# Fitting a nanobody to a cyanobacterial DUF4926 protein

The nanobody covers a patch of strands and adjoining loops on its target, a DUF4926 domain-containing protein from Cyanophyceae. Methionines and aromatic rings lie there among threonines and charged side chains. Every structure and outcome described here is computed, and none comes from a binding measurement.

Target sequence: MNNFKELDMVALTEDRQTTHFETGVPITLYKRQVGTIVMEYDGKAFEVEFSNNDGTTYAMETVPANQLILLHYQLVTAIA

Starting nanobody: QLQLVESGGGLVQAGGSLRLSCTASGRTRTMGWFRQGPGKEREFVALIVVGNGETYYADSVKGRFTISRDNAKNTLYLQMNSLKSEDTAVYYCAAREGYGGSPRPMGYWGKGTRVTVSS

A model of the two together, with the target as the first chain:
């Protein structure tokens, strides 16, 4: 059930090789690394922003829906 | 600053084909096509991830449109077949830079190219 929307928090389900957002240096994003959805492509793929604790972006990735899992840090109600 | 220039729009009869091009002035990571019909919101059409070549399509165009890219020319294409009147729109090329640049997910947009599908 991949009904993601903008501003959802998500985690990667597998490792990804990419480059640092600012420097272009090769980096690895690991399974369970957490990001925020910042754009949707008709539910097929999403742009995901990965940020440091100070709010700066270290990666921005186009990730297929099946490589993301929705995270809940708030209490989830049975109706919602 | 990354620049995107579209071309290839025009008038075509329903059932016909048309190929759009978009040339980028710098390195890109993700490129795509979006469109906006008269009085409608801009909508996603197709996307290609430059590094691994994976493609994604809106349901409304899947099977009829093909996105592709020529790395040597730094040019994005959209092959549109079996065109319908509802495909009439201004088509925009959009992209994210390879690194740095805009913090927005699709930070760079072309001026658009008009496609009119007549019945």
């Amino acid at each position: 059930m991949n009904n993601f929307k903008e501003l959802d928090m998500v985690a990667l389900t597998e490792d990804r090789q990419t480059t640092h957002f600012e420097t272009g240096v090769p980096i690895t994003l690991y399974k369970r690394q957490v990001g925020t959805i910042v754009m949707e492509y008709d539910g097929k793929a999403f742009e995901v922003e990965f940020s440091n604790n100070d709010g700066t972006t270290y990666a921005m990735e186009t990730v297929p829906a099946n490589q993301l899992i929705l995270l809940h840090y708030q209490l989830v109600t049975a109706i919602a | 600053q990354l620049q995107l220039v579209e071309s290839g729009g025009g008038l075509v009869q329903a059932g016909g084909s048309l190929r759009l091009s978009c040339t980028a002035s710098g390195r890109t990571r993700t490129m795509g096509w979006f469109r906006q019909g008269p009085g409608k919101e801009r909508e996603f059409v197709a996307l290609i991830v430059v590094g691994n070549g994976e493609t994604y399509y809106a349901d409304s165009v899947k099977g009829r449109f093909t996105i592709s890219r020529d790395n040597a020319k730094n040019t994005l294409y959209l092959q549109m077949n079996s065109l319908k009147s509802e495909d009439t729109a201004v088509y925009y090329c959009a992209a994210r830079e390879g690194y740095g640049g805009s913090p927005r997910p699709m930070g760079y947009w072309g001026k658009g190219t008009r496609v009119t599908v007549s019945s």

Numbering is sequential along each chain, with no antibody scheme. Residues belong to the nanobody unless marked as the target's. Each variant is built on and compared with the incumbent, the best design so far.

## R29K

What happens when lysine replaces arginine in CDR1, the first binding loop?

Result: R29K scores above the start and becomes the incumbent. Like arginine, Lys29 hydrogen-bonds to target Thr18 and forms a salt bridge with target Glu61. Tyr99 also gains contact with target Glu22, which may contribute.

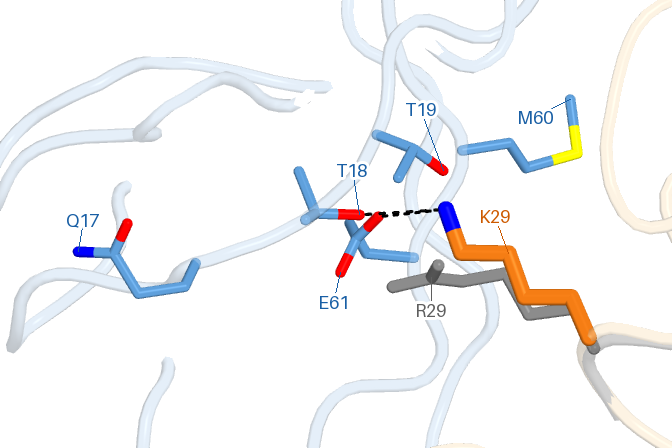
R29K near target Thr18 and Glu61, with the old side chain gray, the new one orange and target residues blue. Only one of the repeated predictions is pictured each time, with dashes for its possible hydrogen bonds; the text goes by what most predictions agree on, which may be fewer bonds.

## T30V

How does valine compare with the similarly shaped threonine at position 30?

Result: T30V scores about level with the incumbent and is not kept. Without a hydroxyl, valine loses the hydrogen bond to target Thr62. Pro103 gains contact with target Phe21 while Tyr99 leaves target Glu22, so the changes may offset one another.

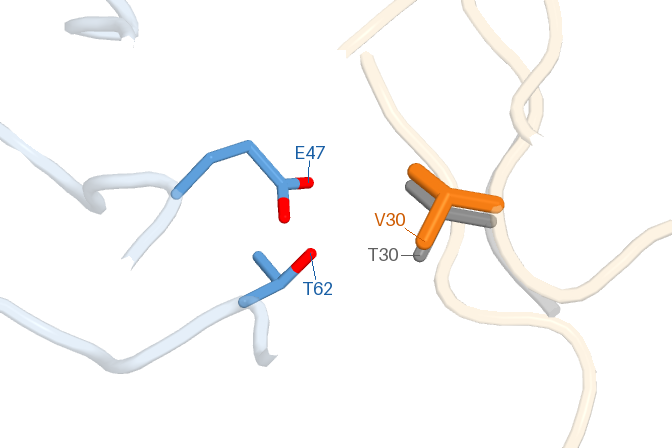
T30V beside target Glu47 and Thr62.

## L47D+S102G+P103K

What follows from a framework aspartate and two substitutions in the CDR3 loop?

Result: The variant scores far below the incumbent and cannot be placed reliably. Leu47 rested against target Tyr41, whereas Ser102 and Pro103 only grazed the surface. A charge beside that ring is a plausible cause, though the loop changes could also matter.

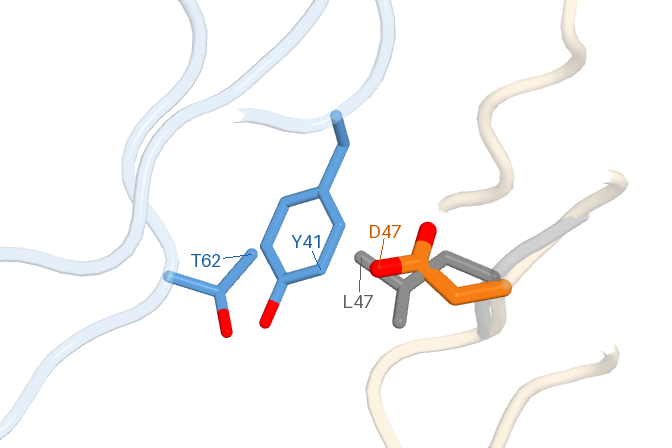
L47D near target Tyr41 and Thr62, with the variant laid onto the incumbent's pose.

## G100R+P105I

How does CDR3 respond to larger residues at positions 100 and 105?

Result: The calculation strongly disfavors the pair and finds no dependable binding arrangement. Gly100 made a backbone-to-backbone hydrogen bond with target Phe21, and Pro105 nestled against target Val38, Met39 and Glu47. Glycine and proline have unusual backbone preferences, so either substitution could reshape the loop.

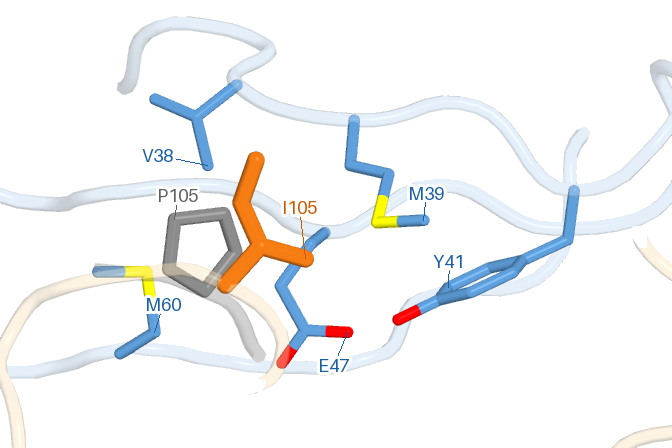
P105I among target Val38, Met39 and Glu47.

## R96M+G98N+G100H

What if CDR3 exchanges an arginine and two glycines?

Result: This variant scores below the incumbent. Met96 lies against target Glu47 and Met60 but lacks arginine's salt bridge and its hydrogen bond to the target backbone. His100 loses the bond to target Phe21, and Tyr99 slips off target Glu22 and Thr23. Position 98 remains peripheral. Any of these losses could contribute.

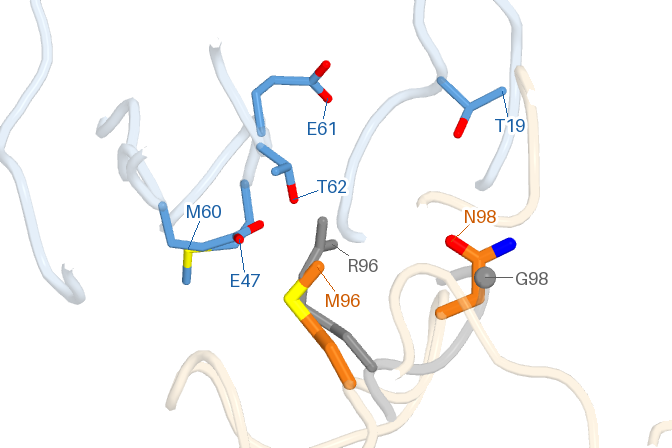
R96M and G98N with target Thr19, Glu47 and Met60.

## G100N+R104K+P105G

How do asparagine, lysine and glycine fare along CDR3?

Result: Together they fall far below the incumbent. Asn100 only brushes target Phe21, Gly105 gives up proline's packing, and Lys104 makes no lasting contact. New packing by Arg96 and Tyr99 apparently cannot compensate.

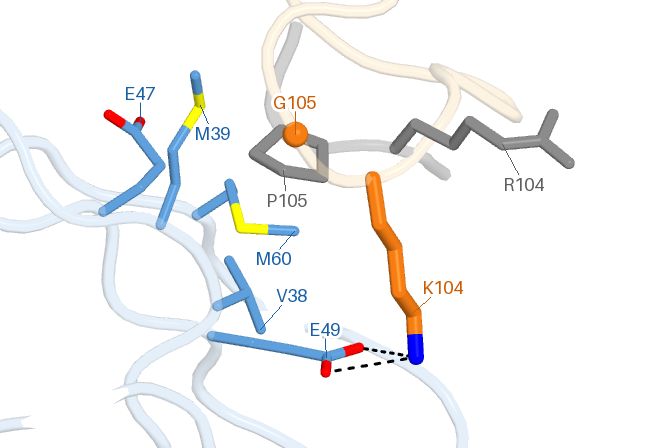
P105G and R104K near target Val38, Met39 and Met60.

## V49I+Y99P

What comes of isoleucine in CDR2 and proline in CDR3?

Result: The pair is disfavored. Ile49 still meets target Thr62, although Thr30 loses its hydrogen bond there. Tyr99 spanned target Glu22, Thr23 and Gly24, while proline reaches only the last, suggesting that this loop suits a broad ring.

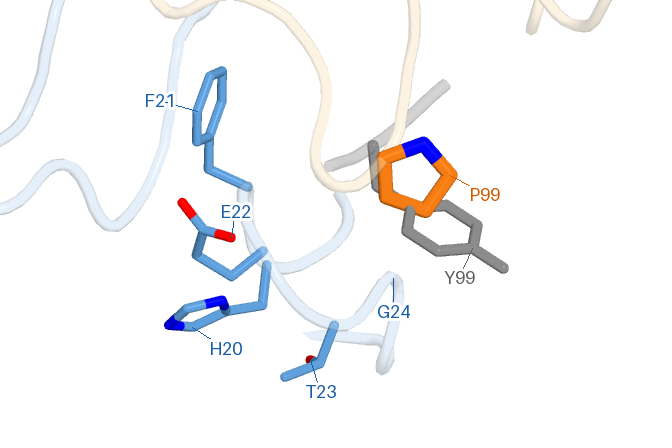
Y99P beside target Glu22, Thr23 and Gly24.

## R96K

Does it matter which positive side chain occupies position 96?

Result: R96K scores below the incumbent. Lysine retains the salt bridge to target Glu47 and the hydrogen bond to the backbone of target Met60, so the contacts do not explain the decline.

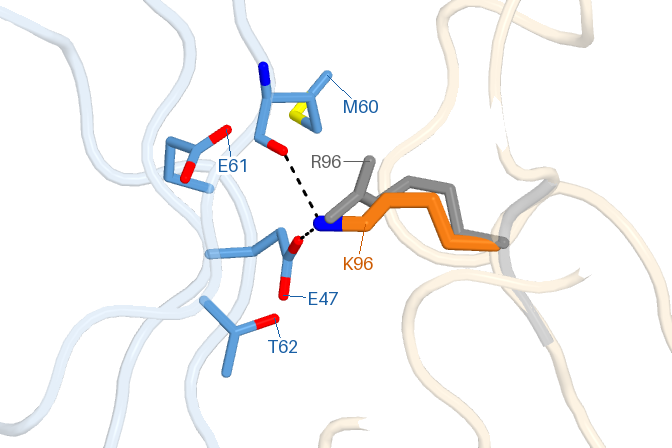
R96K beside target Glu47 and Met60.

## G98R+M106L

What do arginine at 98 and leucine at 106 do in CDR3?

Result: The calculation favors this variant, and both substitutions join Lys29 in the incumbent. Leu106 preserves methionine's hydrophobic packing against target Met39 and Tyr41, while Arg98, like glycine, only skims target Thr19. Neither substitution can be credited separately.

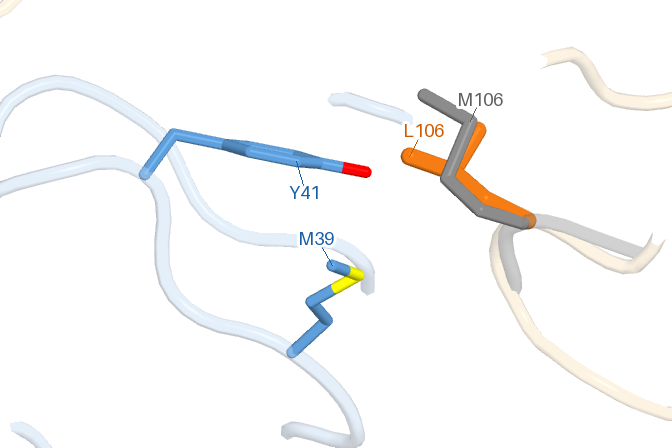
M106L against target Met39 and Tyr41.

## T30Y+S102G+L106V

What happens when position 30 grows while two CDR3 residues shrink?

Result: The variant lands far below the incumbent, with its placement uncertain. Tyrosine may crowd target Thr62, to which Thr30 was bonded, and valine may be too short to reach target Met39 and Tyr41 as leucine did.

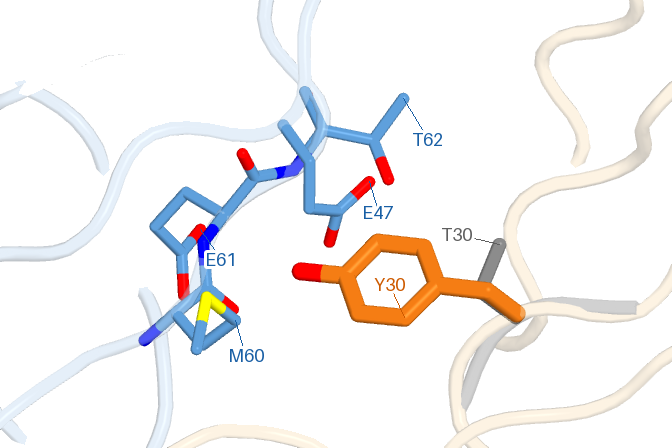
T30Y near target Glu47 and Thr62, with the variant overlaid on the incumbent's pose.

## R96K, with Arg98 and Leu106 present

How does lysine at 96 fare in this background?

Result: It is strongly disfavored. In this incumbent Arg96 simply leans on target Met60. Lysine adds a bond to that residue's backbone and a salt bridge to target Glu47, but Lys29 loses the bond it now has to the same backbone. Competition is possible, yet would not explain the earlier R96K result; arginine's shape may simply fit better.

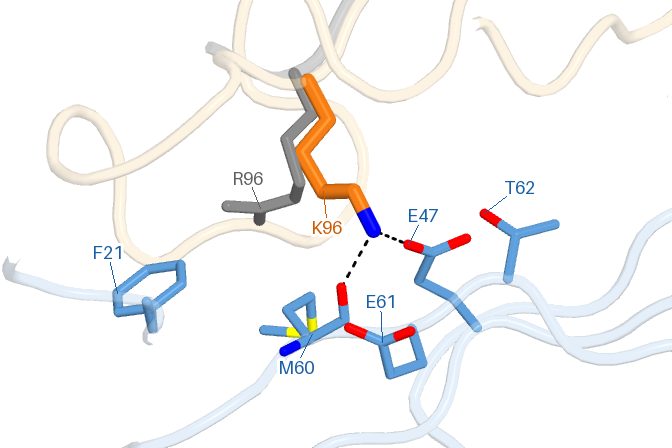
R96K among target Glu47, Met60 and Glu61.

## L47I+R96K+Y99L

What if Lys96 comes with branched side chains at 47 and 99?

Result: The combination scores far below the incumbent. Ile47 stays against target Tyr41, but Leu99 merely grazes the loop that tyrosine covered. Lys96 gains polar contacts, while Lys29 loses its bond to target Met60 and Ala58 leaves target Asp42. R96K alone could account for a large drop.

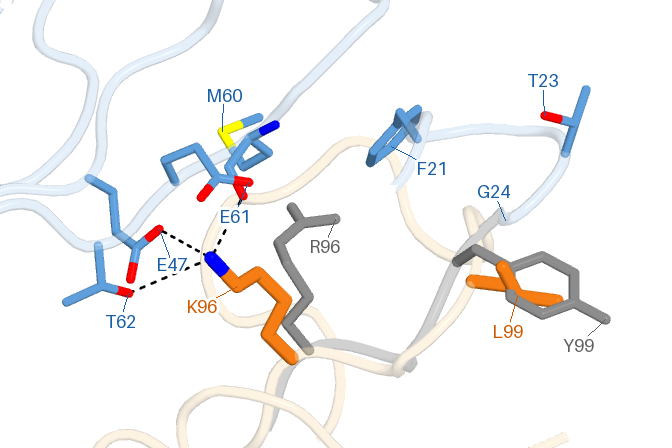
Y99L and R96K with target Thr23, Gly24, Glu47 and Met60.

## K29H+Y99F

How do histidine at 29 and phenylalanine at 99 compare with the incumbent's residues?

Result: The calculation strongly disfavors them. Histidine, shorter and mostly neutral, loses lysine's hydrogen bonds and its salt bridge to target Glu61. Phe99 still covers target Thr23 and Gly24 but leaves target Glu22. The contacts point more toward position 29, without isolating it.

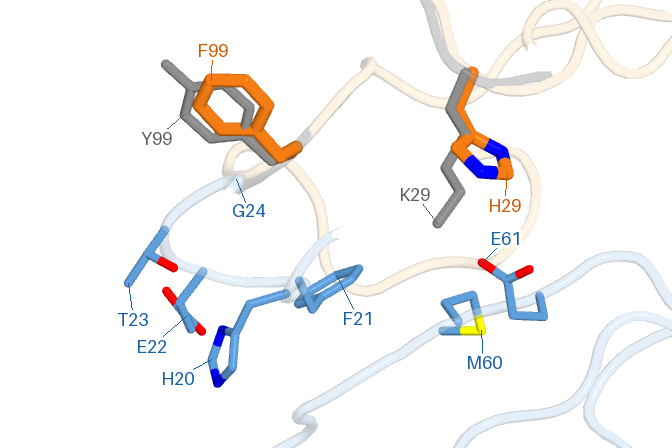
Y99F and K29H with target Glu22, Thr23, Gly24 and Glu61.

## K29N+R96K

What is the effect of pairing asparagine at 29 with lysine at 96?

Result: This variant scores far below the incumbent. Short, uncharged Asn29 loses hold of target Thr18, Met60 and Glu61, while Lys96 pairs with target Glu47. Since R96K is costly alone, asparagine's share is unclear.

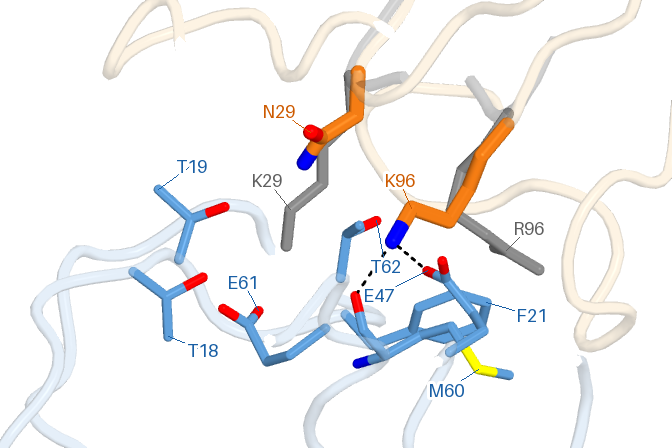
R96K and K29N near target Thr18, Glu47 and Glu61.

## T30V+L47V+E97L

How does the design respond to aliphatic substitutions in CDR1, the framework and CDR3?

Result: It scores above the incumbent, and all three are kept. Val30 gives up the hydrogen bond to target Thr62, Val47 still meets target Tyr41, and position 97 has no stable target contact before or after. Pro105 gains target Met60 as Lys29 loses its bond there, and Phe34 and Leu106 leave target Tyr41. These contacts do not readily explain the gain. Removing Glu97's charge might help against an acidic surface.

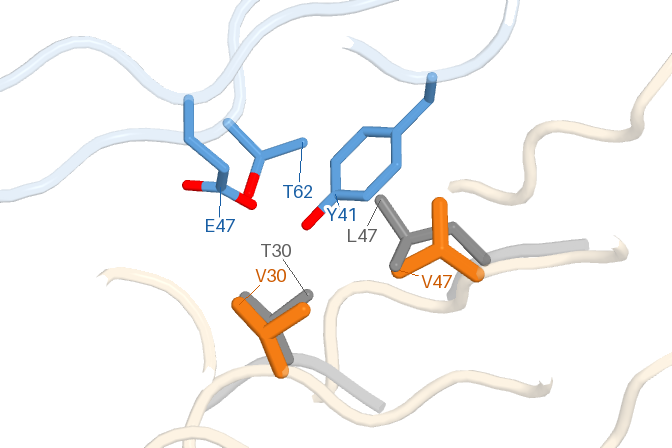
T30V and L47V with target Tyr41, Glu47 and Thr62.

## V49S+Y56N+L106W

What follows from small polar residues in and beyond CDR2, plus tryptophan at 106?

Result: The variant is strongly disfavored and has no trustworthy placement. Val49 lay against target Thr62, and Tyr56 against target Lys44, Ala45 and Pro64. Their replacements may forfeit that packing, and tryptophan may crowd target Met39.

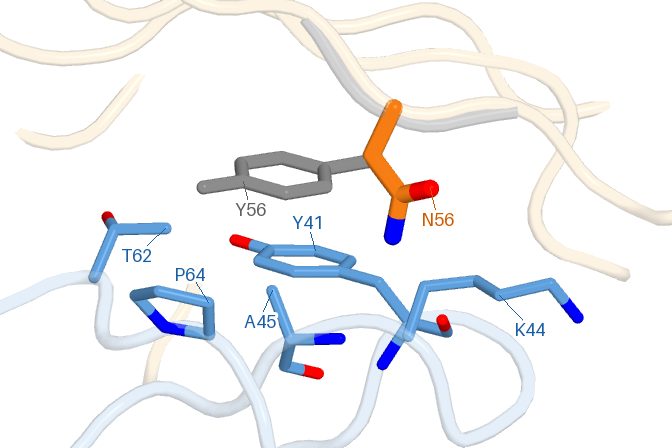
Y56N near target Lys44, Ala45 and Pro64, with the variant superimposed on the incumbent's pose.

## What this target wants from a binder

The best design carries R29K+T30V+L47V+E97L+G98R+M106L. It scores far above the start, and its interface is predicted with confidence.

Final nanobody: QLQLVESGGGLVQAGGSLRLSCTASGRTKVMGWFRQGPGKEREFVAVIVVGNGETYYADSVKGRFTISRDNAKNTLYLQMNSLKSEDTAVYYCAARLRYGGSPRPLGYWGKGTRVTVSS

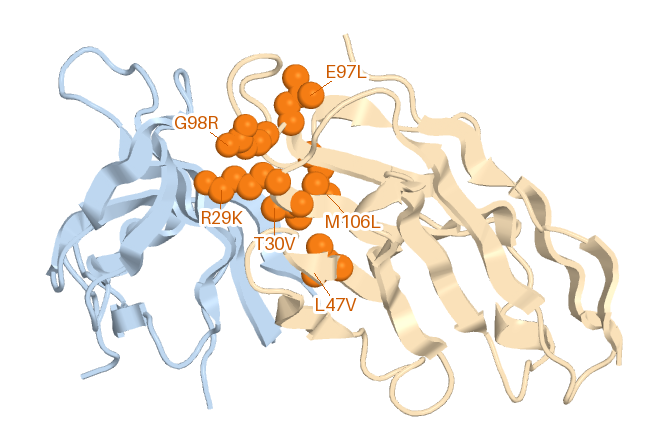
The final complex, with the target pale blue, the nanobody pale orange and side chains that differ from the start as orange spheres.

The predictions favor positive side chains facing the target's glutamates: lysine at 29 for target Glu61, and arginine at 96 for target Glu47. Charge alone is insufficient, since the two positions prefer different basic residues.

In CDR3, they favor Tyr99 across target Glu22 to Gly24, Gly100 bonded to the backbone of target Phe21, and Pro105 and Leu106 against target Met39. Elsewhere, Phe44 and Val47 cover target Tyr41, Val49 meets target Thr62, Tyr56 rests on target Pro64, and Asp59 pairs with target Lys44. Position 30 can do without its hydroxyl.

The calculation argues most directly against lysine at 96. Evidence from combined substitutions also discourages neutral residues at 29, replacing Tyr99, Gly100 or Pro105, a charge at 47, small polar residues at 49 and 56, and bulky rings at 30 or 106.